A tryptophan on a β-strand, with lysines and further aromatic side chains nearby, marked the binding site on the target, a DUF3127 domain-containing protein from Bacteroidota.

Target sequence: MAMDISGVVVALLPLQSGQGKSGNAWKKQEFILETPGQFPKKVCLSLWGEKVDENRVTIGEKITASINLESREYNNRWYTEARVWKITRSGNTGNNQTPPTDDFIPESGGSDDLPF

The starting design, a helical minibinder of 93 residues: ESLAERLIRLARRVAERAGSKRAVKIARDLARAYESDDHDDYYLILSIAVDELINVARPSVRDAKRLARMLRKAGPEYFAMMVEKYVRREEAQ

Predicted starting complex, target first:
């Protein structure tokens, strides 16, 4: 089952790197995503290795991250990581439609800024 | 010897000098994660080792400074910053 989470990138943690035994450097980019809605939540997401380079995120971006959840046990505690394998970006503000045309009803949702 | 191996060895020695059996065990687990080339486990266990050292074992300022310098070289930088903060707190006492 695919797991997706959407929100705005509100922080980037420092890029981390180290040395693996096989001689390959590893790297990890964590970032904080704030979910939309009435009760926003902050979620720490991680990118590893080549995914860091393929999925550059910036503060302020609105994204959908496809994630895998994985937990590891150590000393009777469980540590959960939300690992990103794909990032999808909407071309527009909250509408999944981005028509190159302008011939059609805008989003049907009223906004709190200008009604009507 | 790689930078990561030097870091692991230093962390164990710092834990031993601080008299912390728990920190020594964590350093051994860190070595195993490194040997298995499991970067996820390595990162997690390193974070746990640093936390145990600076919040429980409380090594000497000299050993903590050596650990921070090694973390700067081997990575991750974030953990070096944590140890440096510990050093500043201890020096203020």
């Amino acid at each position: 089952m695919a797991m997706d989470i959407s929100g705005v990138v509100v922080a980037l943690l420092p890029l981390q790197s180290g040395q693996g035994k096989s001689g390959n450097a590893w790297k990890k980019q964590e970032f904080i995503l704030e979910t939309p809605g009435q009760f926003p939540k902050k979620v720490c997401l991680s990118l590893w290795g080549e995914k860091v380079d393929e999925n550059r995120v910036t503060i302020g971006e609105k994204i959908t991250a496809s994630i895998n959840l994985e937990s590891r046990e150590y000393n009777n505690r469980w540590y959960t990581e939300a690992r990103v394998w794909k990032i999808t970006r909407s071309g527009n503000t909250g509408n999944n439609q981005t028509p190159p045309t302008d011939d059609f009803i805008p989003e049907s949702g009223g906004s709190d800024d200008l009604p009507f | 010897e790689s930078l990561a191996e030097r870091l692991i060895r230093l962390a164990r020695r710092v834990a031993e000098r601080a008299g912390s059996k728990r920190a020594v065990k964590i350093a051994r687990d860190l070595a195993r994660a490194y040997e298995s080339d499991d970067h996820d486990d390595y990162y997690l266990i390193l974070s746990i080792a640093v936390d145990e050292l600076i919040n429980v074992a409380r090594p000497s300022v000299r050993d903590a400074k050596r650990l921070a310098r090694m973390l700067r070289k081997a990575g991750p930088e974030y953990f070096a910053m944590m140890v440096e903060k510990y050093v500043r707190r201890e020096e203020a006492q």

That tryptophan, W26, lay against binder residues H39, Y42, Y43 and P76. The binder's D38, D40 and D41 paired with target R72, its I26, D29, I45 and I48 surrounded target Y74, and its Y34, E35 and D37 met target K21. All structures and effects described here were predicted by computation, and none was measured.

The first candidate changed the binder from D to R at position 29, Y to F at 34 and A to G at 74, and predicted affinity fell sharply. No reliable complex emerged. D29 had hydrogen-bonded to target Y74 and Y34 had rested on target G20 and K21, but no single mutation could be blamed.

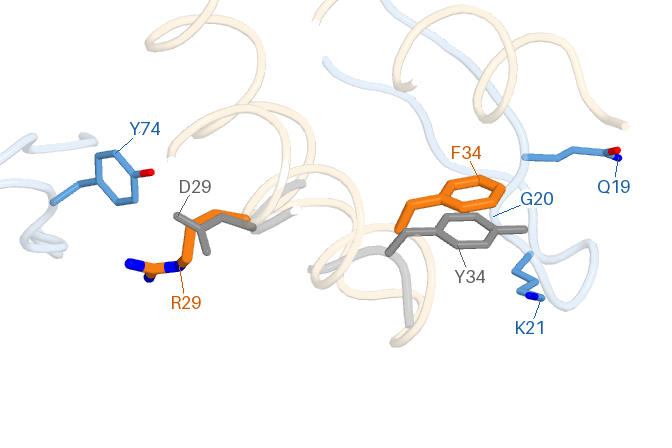
Y to F at 34 and D to R at 29 near target K21 and Y74, with old side chains gray, new ones orange and target residues blue. In every panel, a dashed line is a polar contact in that particular model; only those that persist from model to model count as bonds in the text.

Predicted affinity fell with A to N at position 4, K to L at 25 and D to Q at 41. N4 gained a hydrogen bond to the target's Q19 backbone, while Q41 traded a salt bridge with target R72 for a hydrogen bond. Elsewhere, some packing against target Y74 and W26 disappeared.

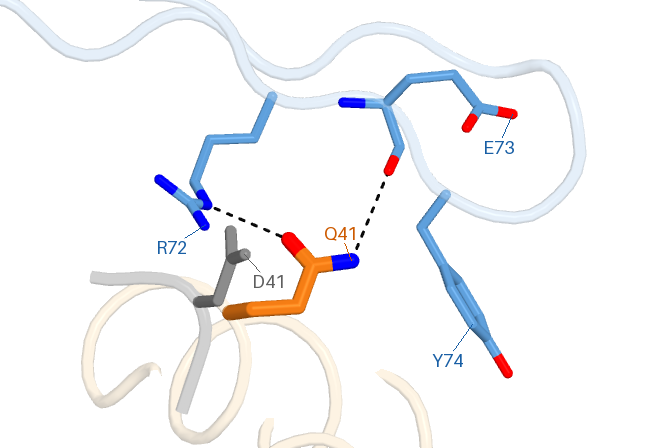
D to Q at 41 beside target R72.

Combining A to D at position 4, D to E at 29 and Y to N at 42 lowered predicted affinity greatly. The binder could not be placed with confidence, perhaps partly because asparagine removed a ring that had covered target W26.

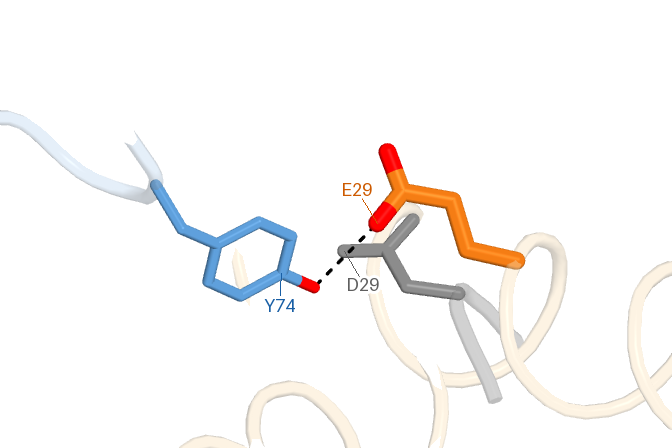
D to E at 29 beside target Y74.

With D to P at position 40, D to E at 41 and Y to W at 42, predicted affinity rose, and this candidate replaced the start as the reference for comparison. Proline stayed against target W48, giving up two salt bridges but removing an acid from beside target E70 and E81. E41 still paired with target R72, and W42 lay on target W26. Binder Y43 and L44 gained packing on target W48 and R72, respectively.

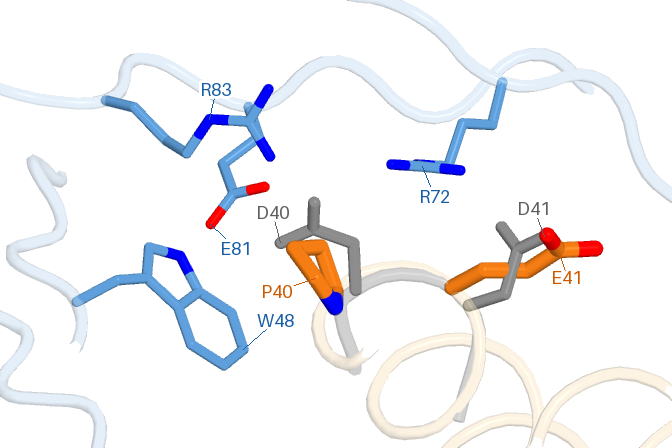
D to P at 40 and D to E at 41 among target W48, R72, E81 and R83.

A candidate carrying E to W at position 35, I to W at 45, I to L at 48 and Y to T at 78 fell steeply in predicted affinity. Its placement was uncertain. Tryptophan could not replace the salt bridge from E35 to target K21, and a second tryptophan may have crowded target Y74.

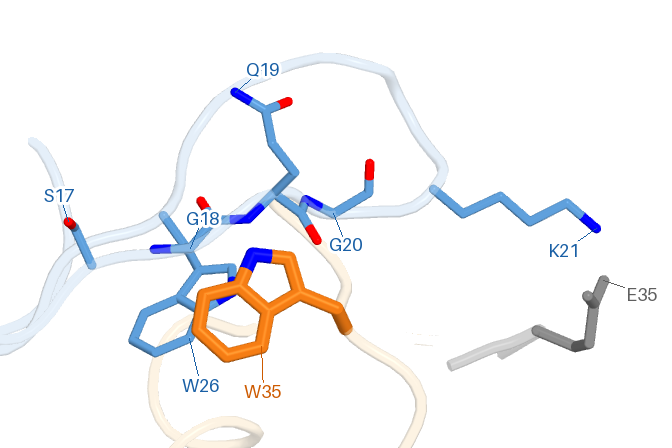
E to W at 35 near target K21, overlaid on the earlier pose.

Mutating I to E at position 26, H to E at 39 and E to N at 41 reduced predicted affinity. The new side chains still touched target Y74, W26 and R72, respectively, but acids probably suited the two aromatic surfaces less well. Binder E35 also stopped packing against target K21.

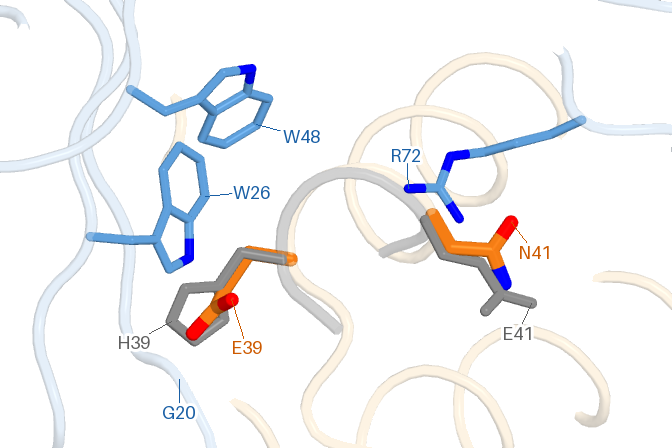
H to E at 39 and E to N at 41 near target W26 and R72.

Predicted affinity held about level after D to G at position 29, D to E at 37, L to N at 44 and P to V at 76, so the reference stood. Contact with target Y74, R72 and Y79 thinned, whereas E37 hydrogen-bonded to target S22 and V76 reached target W26. Gains and losses may have cancelled.

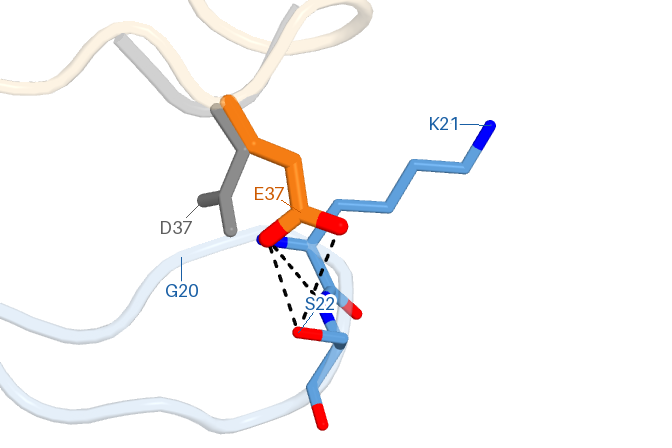
D to E at 37 beside target K21 and S22, with the old binder overlaid on the new pose.

A large fall in predicted affinity followed I to W at position 26, Y to E at 34, I to F at 45 and G to N at 75. Despite its size, the new tryptophan only grazed target Y74. E34 lost contact with target G20, whose bare backbone plausibly suited a flat ring.

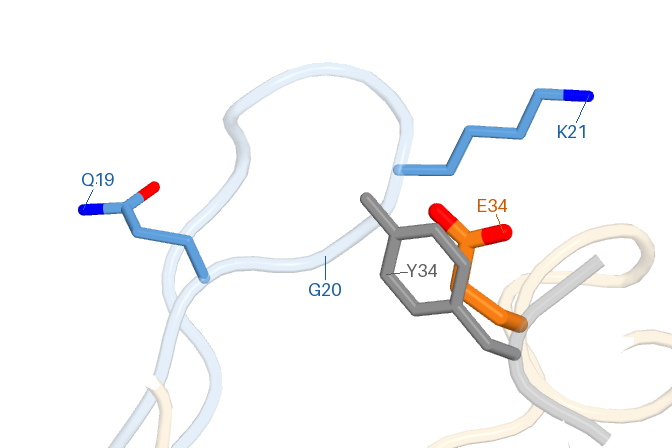
Y to E at 34 beside target G20 and K21.

Changing E to K at position 41, E to L at 77 and F to D at 79 raised predicted affinity and gave a new reference. The binder shifted, bringing L77, Y78 and M81 onto the nonpolar ring of target P14, while D79 and Y43 hydrogen-bonded to target Q16. K41 merely lay against target R72, so that position's salt bridge was dispensable here.

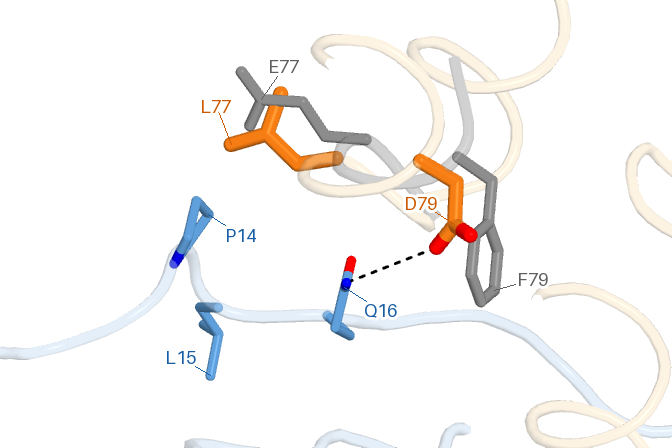
E to L at 77 and F to D at 79 near target P14 and Q16.

Predicted affinity dropped sharply with D to M at position 29, E to I at 35 and D to I at 37. No dependable arrangement was found. These nonpolar side chains could not reproduce the acids' polar bonds to target Y74, K21 and S22, a likely cause.

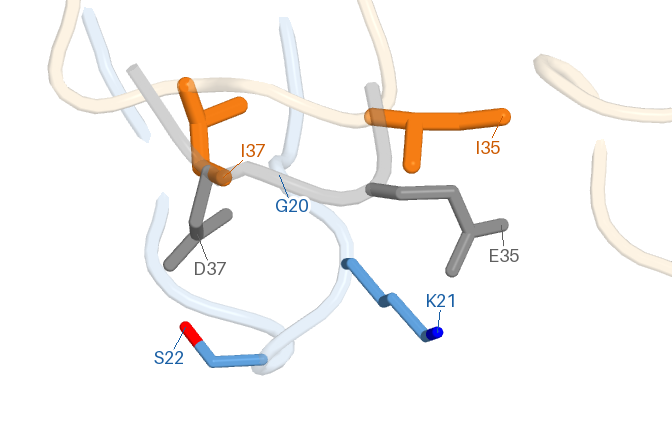
D to I at 37 and E to I at 35 near target K21 and S22, overlaid on the earlier pose.

Together, L to F at position 44, I to F at 48 and D to E at 79 sent predicted affinity far down. Both phenylalanines touched target Y74 and Y79, yet target Q16 lost its hydrogen bonds from binder positions 43 and 79, and L77 left target P14. The added bulk may have unseated the binder.

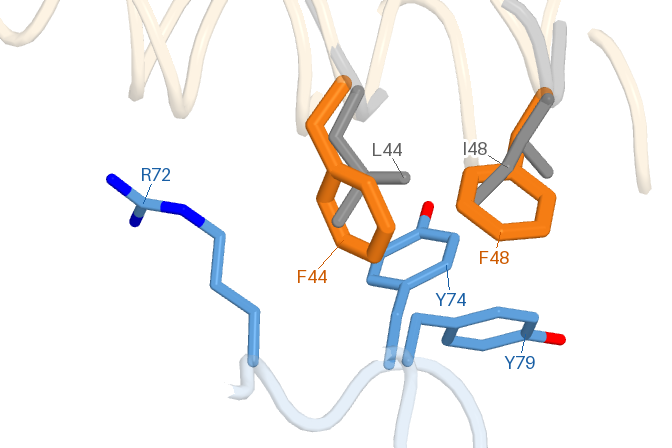
L to F at 44 and I to F at 48 among target R72, Y74 and Y79.

For E to M at position 35, Y to F at 43 and I to K at 45, the fall in predicted affinity was large. The mutations removed the charge facing target K21 and the hydroxyl bonded to target Q16, and placed a charge where isoleucine had met target Y74. Without a trustworthy complex, the cause remained unresolved.

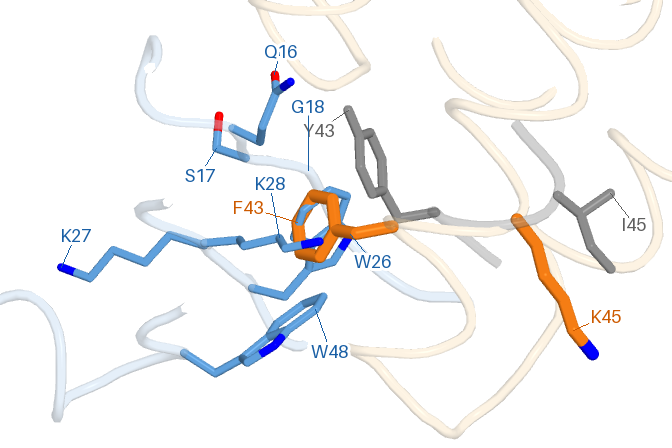
Y to F at 43 and I to K at 45 with target Q16, W26 and W48, overlaid on the earlier pose.

Introducing E to A at position 35, D to Q at 37 and P to V at 40 cut predicted affinity severely. Valine lay against target W48 and R72, but A35 lost the salt bridge to target K21, and Q37 lost the hydrogen bonds to that same loop.

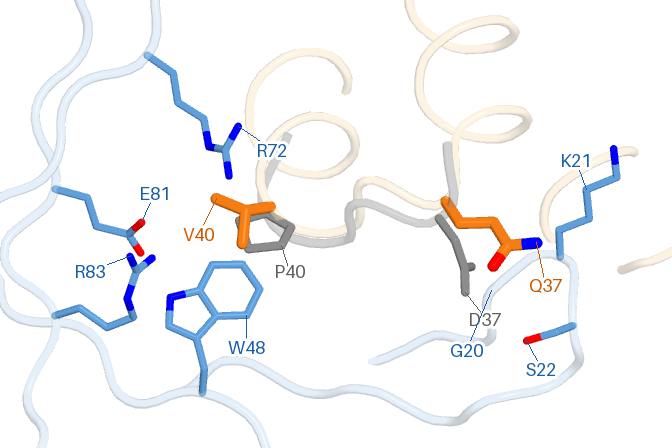
P to V at 40 and D to Q at 37 with target K21, S22, W48 and R72.

Predicted affinity fell far with D to L at position 29, D to Y at 37 and L to Y at 77. The binder had no convincing placement, possibly because the acids that had hydrogen-bonded to target Y74, K21 and S22 were gone.

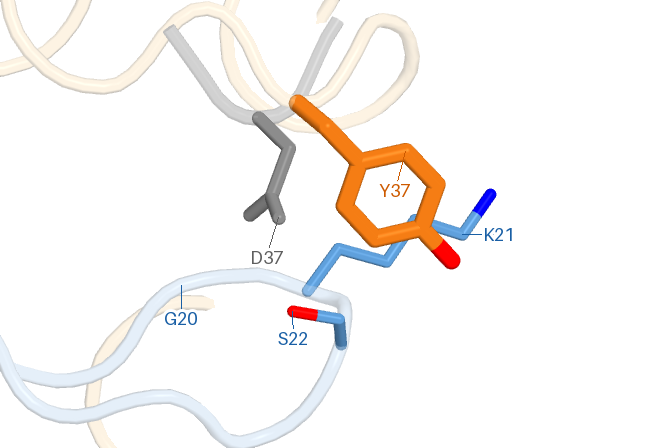
D to Y at 37 near target K21 and S22, overlaid on the earlier pose.

The set of D to N at position 37, P to Y at 40, W to Y at 42 and M to V at 81 lowered predicted affinity steeply. Although Y40 packed broadly, N37 lost the hydrogen bond to target S22, and the smaller Y42 and V81 no longer held target W26 and P14.

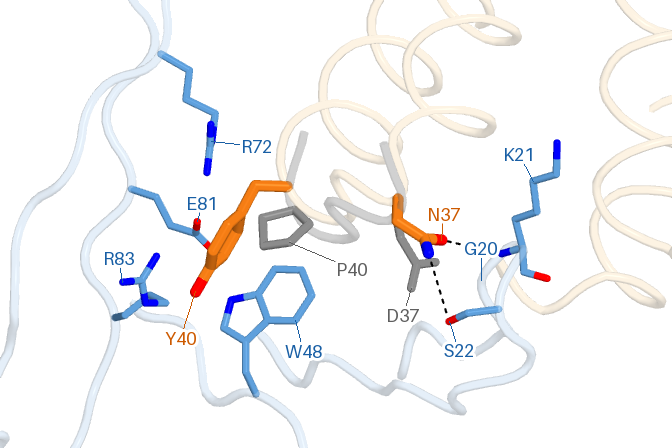
P to Y at 40 and D to N at 37 with target S22, W48, R72 and R83.

Predicted affinity rose with A to S at position 4, P to E at 40, P to L at 76 and M to K at 82, all of which entered the reference. S4 hydrogen-bonded to the target's Q19 backbone, and L76 covered target W26. E40 paired with target R83, despite the nearby target acids, and joined binder H39 and Y43 around target W48. K82 made no lasting contact.

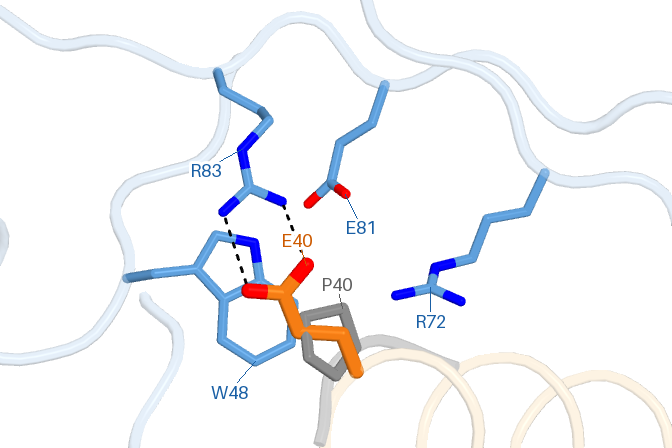
P to E at 40 among target W48, R72, E81 and R83.

After E to D at position 35, Y to F at 43 and Y to E at 78, predicted affinity fell. D35 kept the salt bridge to target K21 but not the packing, and F43 kept its packing but not the hydrogen bond to target Q16. E78 approached target E30, probably adding repulsion.

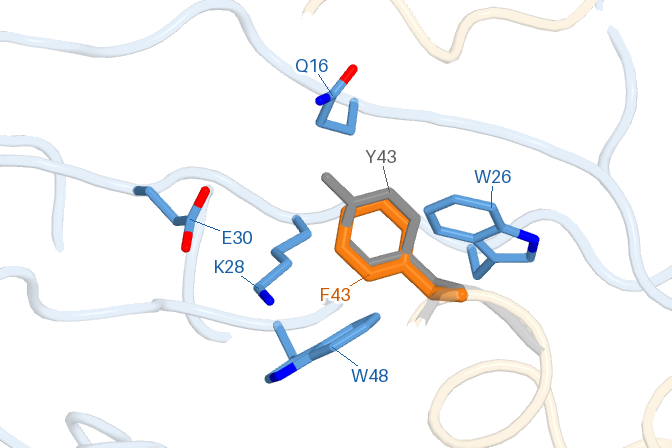
Y to F at 43 among target Q16, W26, K28 and W48.

The best design was therefore the sixteenth candidate, far above the start in predicted affinity. It carried S4, E40, K41, W42, L76, L77, D79 and K82.

Its sequence: ESLSERLIRLARRVAERAGSKRAVKIARDLARAYESDDHEKWYLILSIAVDELINVARPSVRDAKRLARMLRKAGLLYDAMKVEKYVRREEAQ

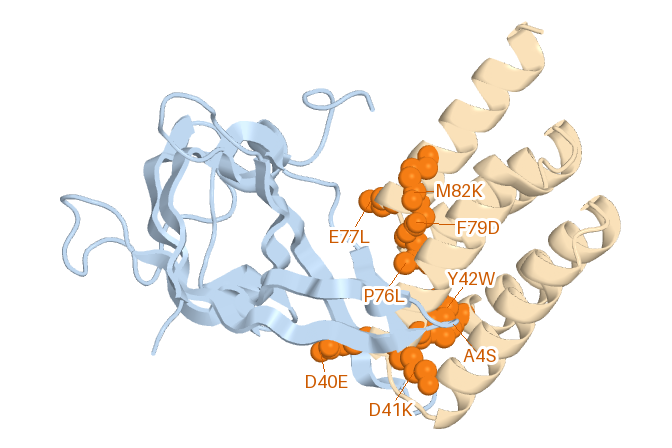
The final complex, with the target pale blue, the binder pale orange and side chains differing from the start as orange spheres.

Because mutations always came in groups, individual preferences remained inferences. The predictions favored a binder that covered target W26 and W48 with rings at positions 39, 42 and 43, assisted by leucine at 76. They favored Y43 and D79 as hydrogen-bond partners for target Q16, and nonpolar surface at 78 and 81 against target P14. Near target K21 and S22, the preferred binder residues were tyrosine at 34, glutamate at 35 and an acid at 37. Around target Y74 and Y79, they were D29 and aliphatic side chains at 44, 45 and 48. Binder position 40 accommodated proline or glutamate, and 41 needed no acid. The predictions disfavored combinations that neutralized positions 35 or 37, put bulky rings at 44, 45 or 48, or stripped the hydroxyl from Y43.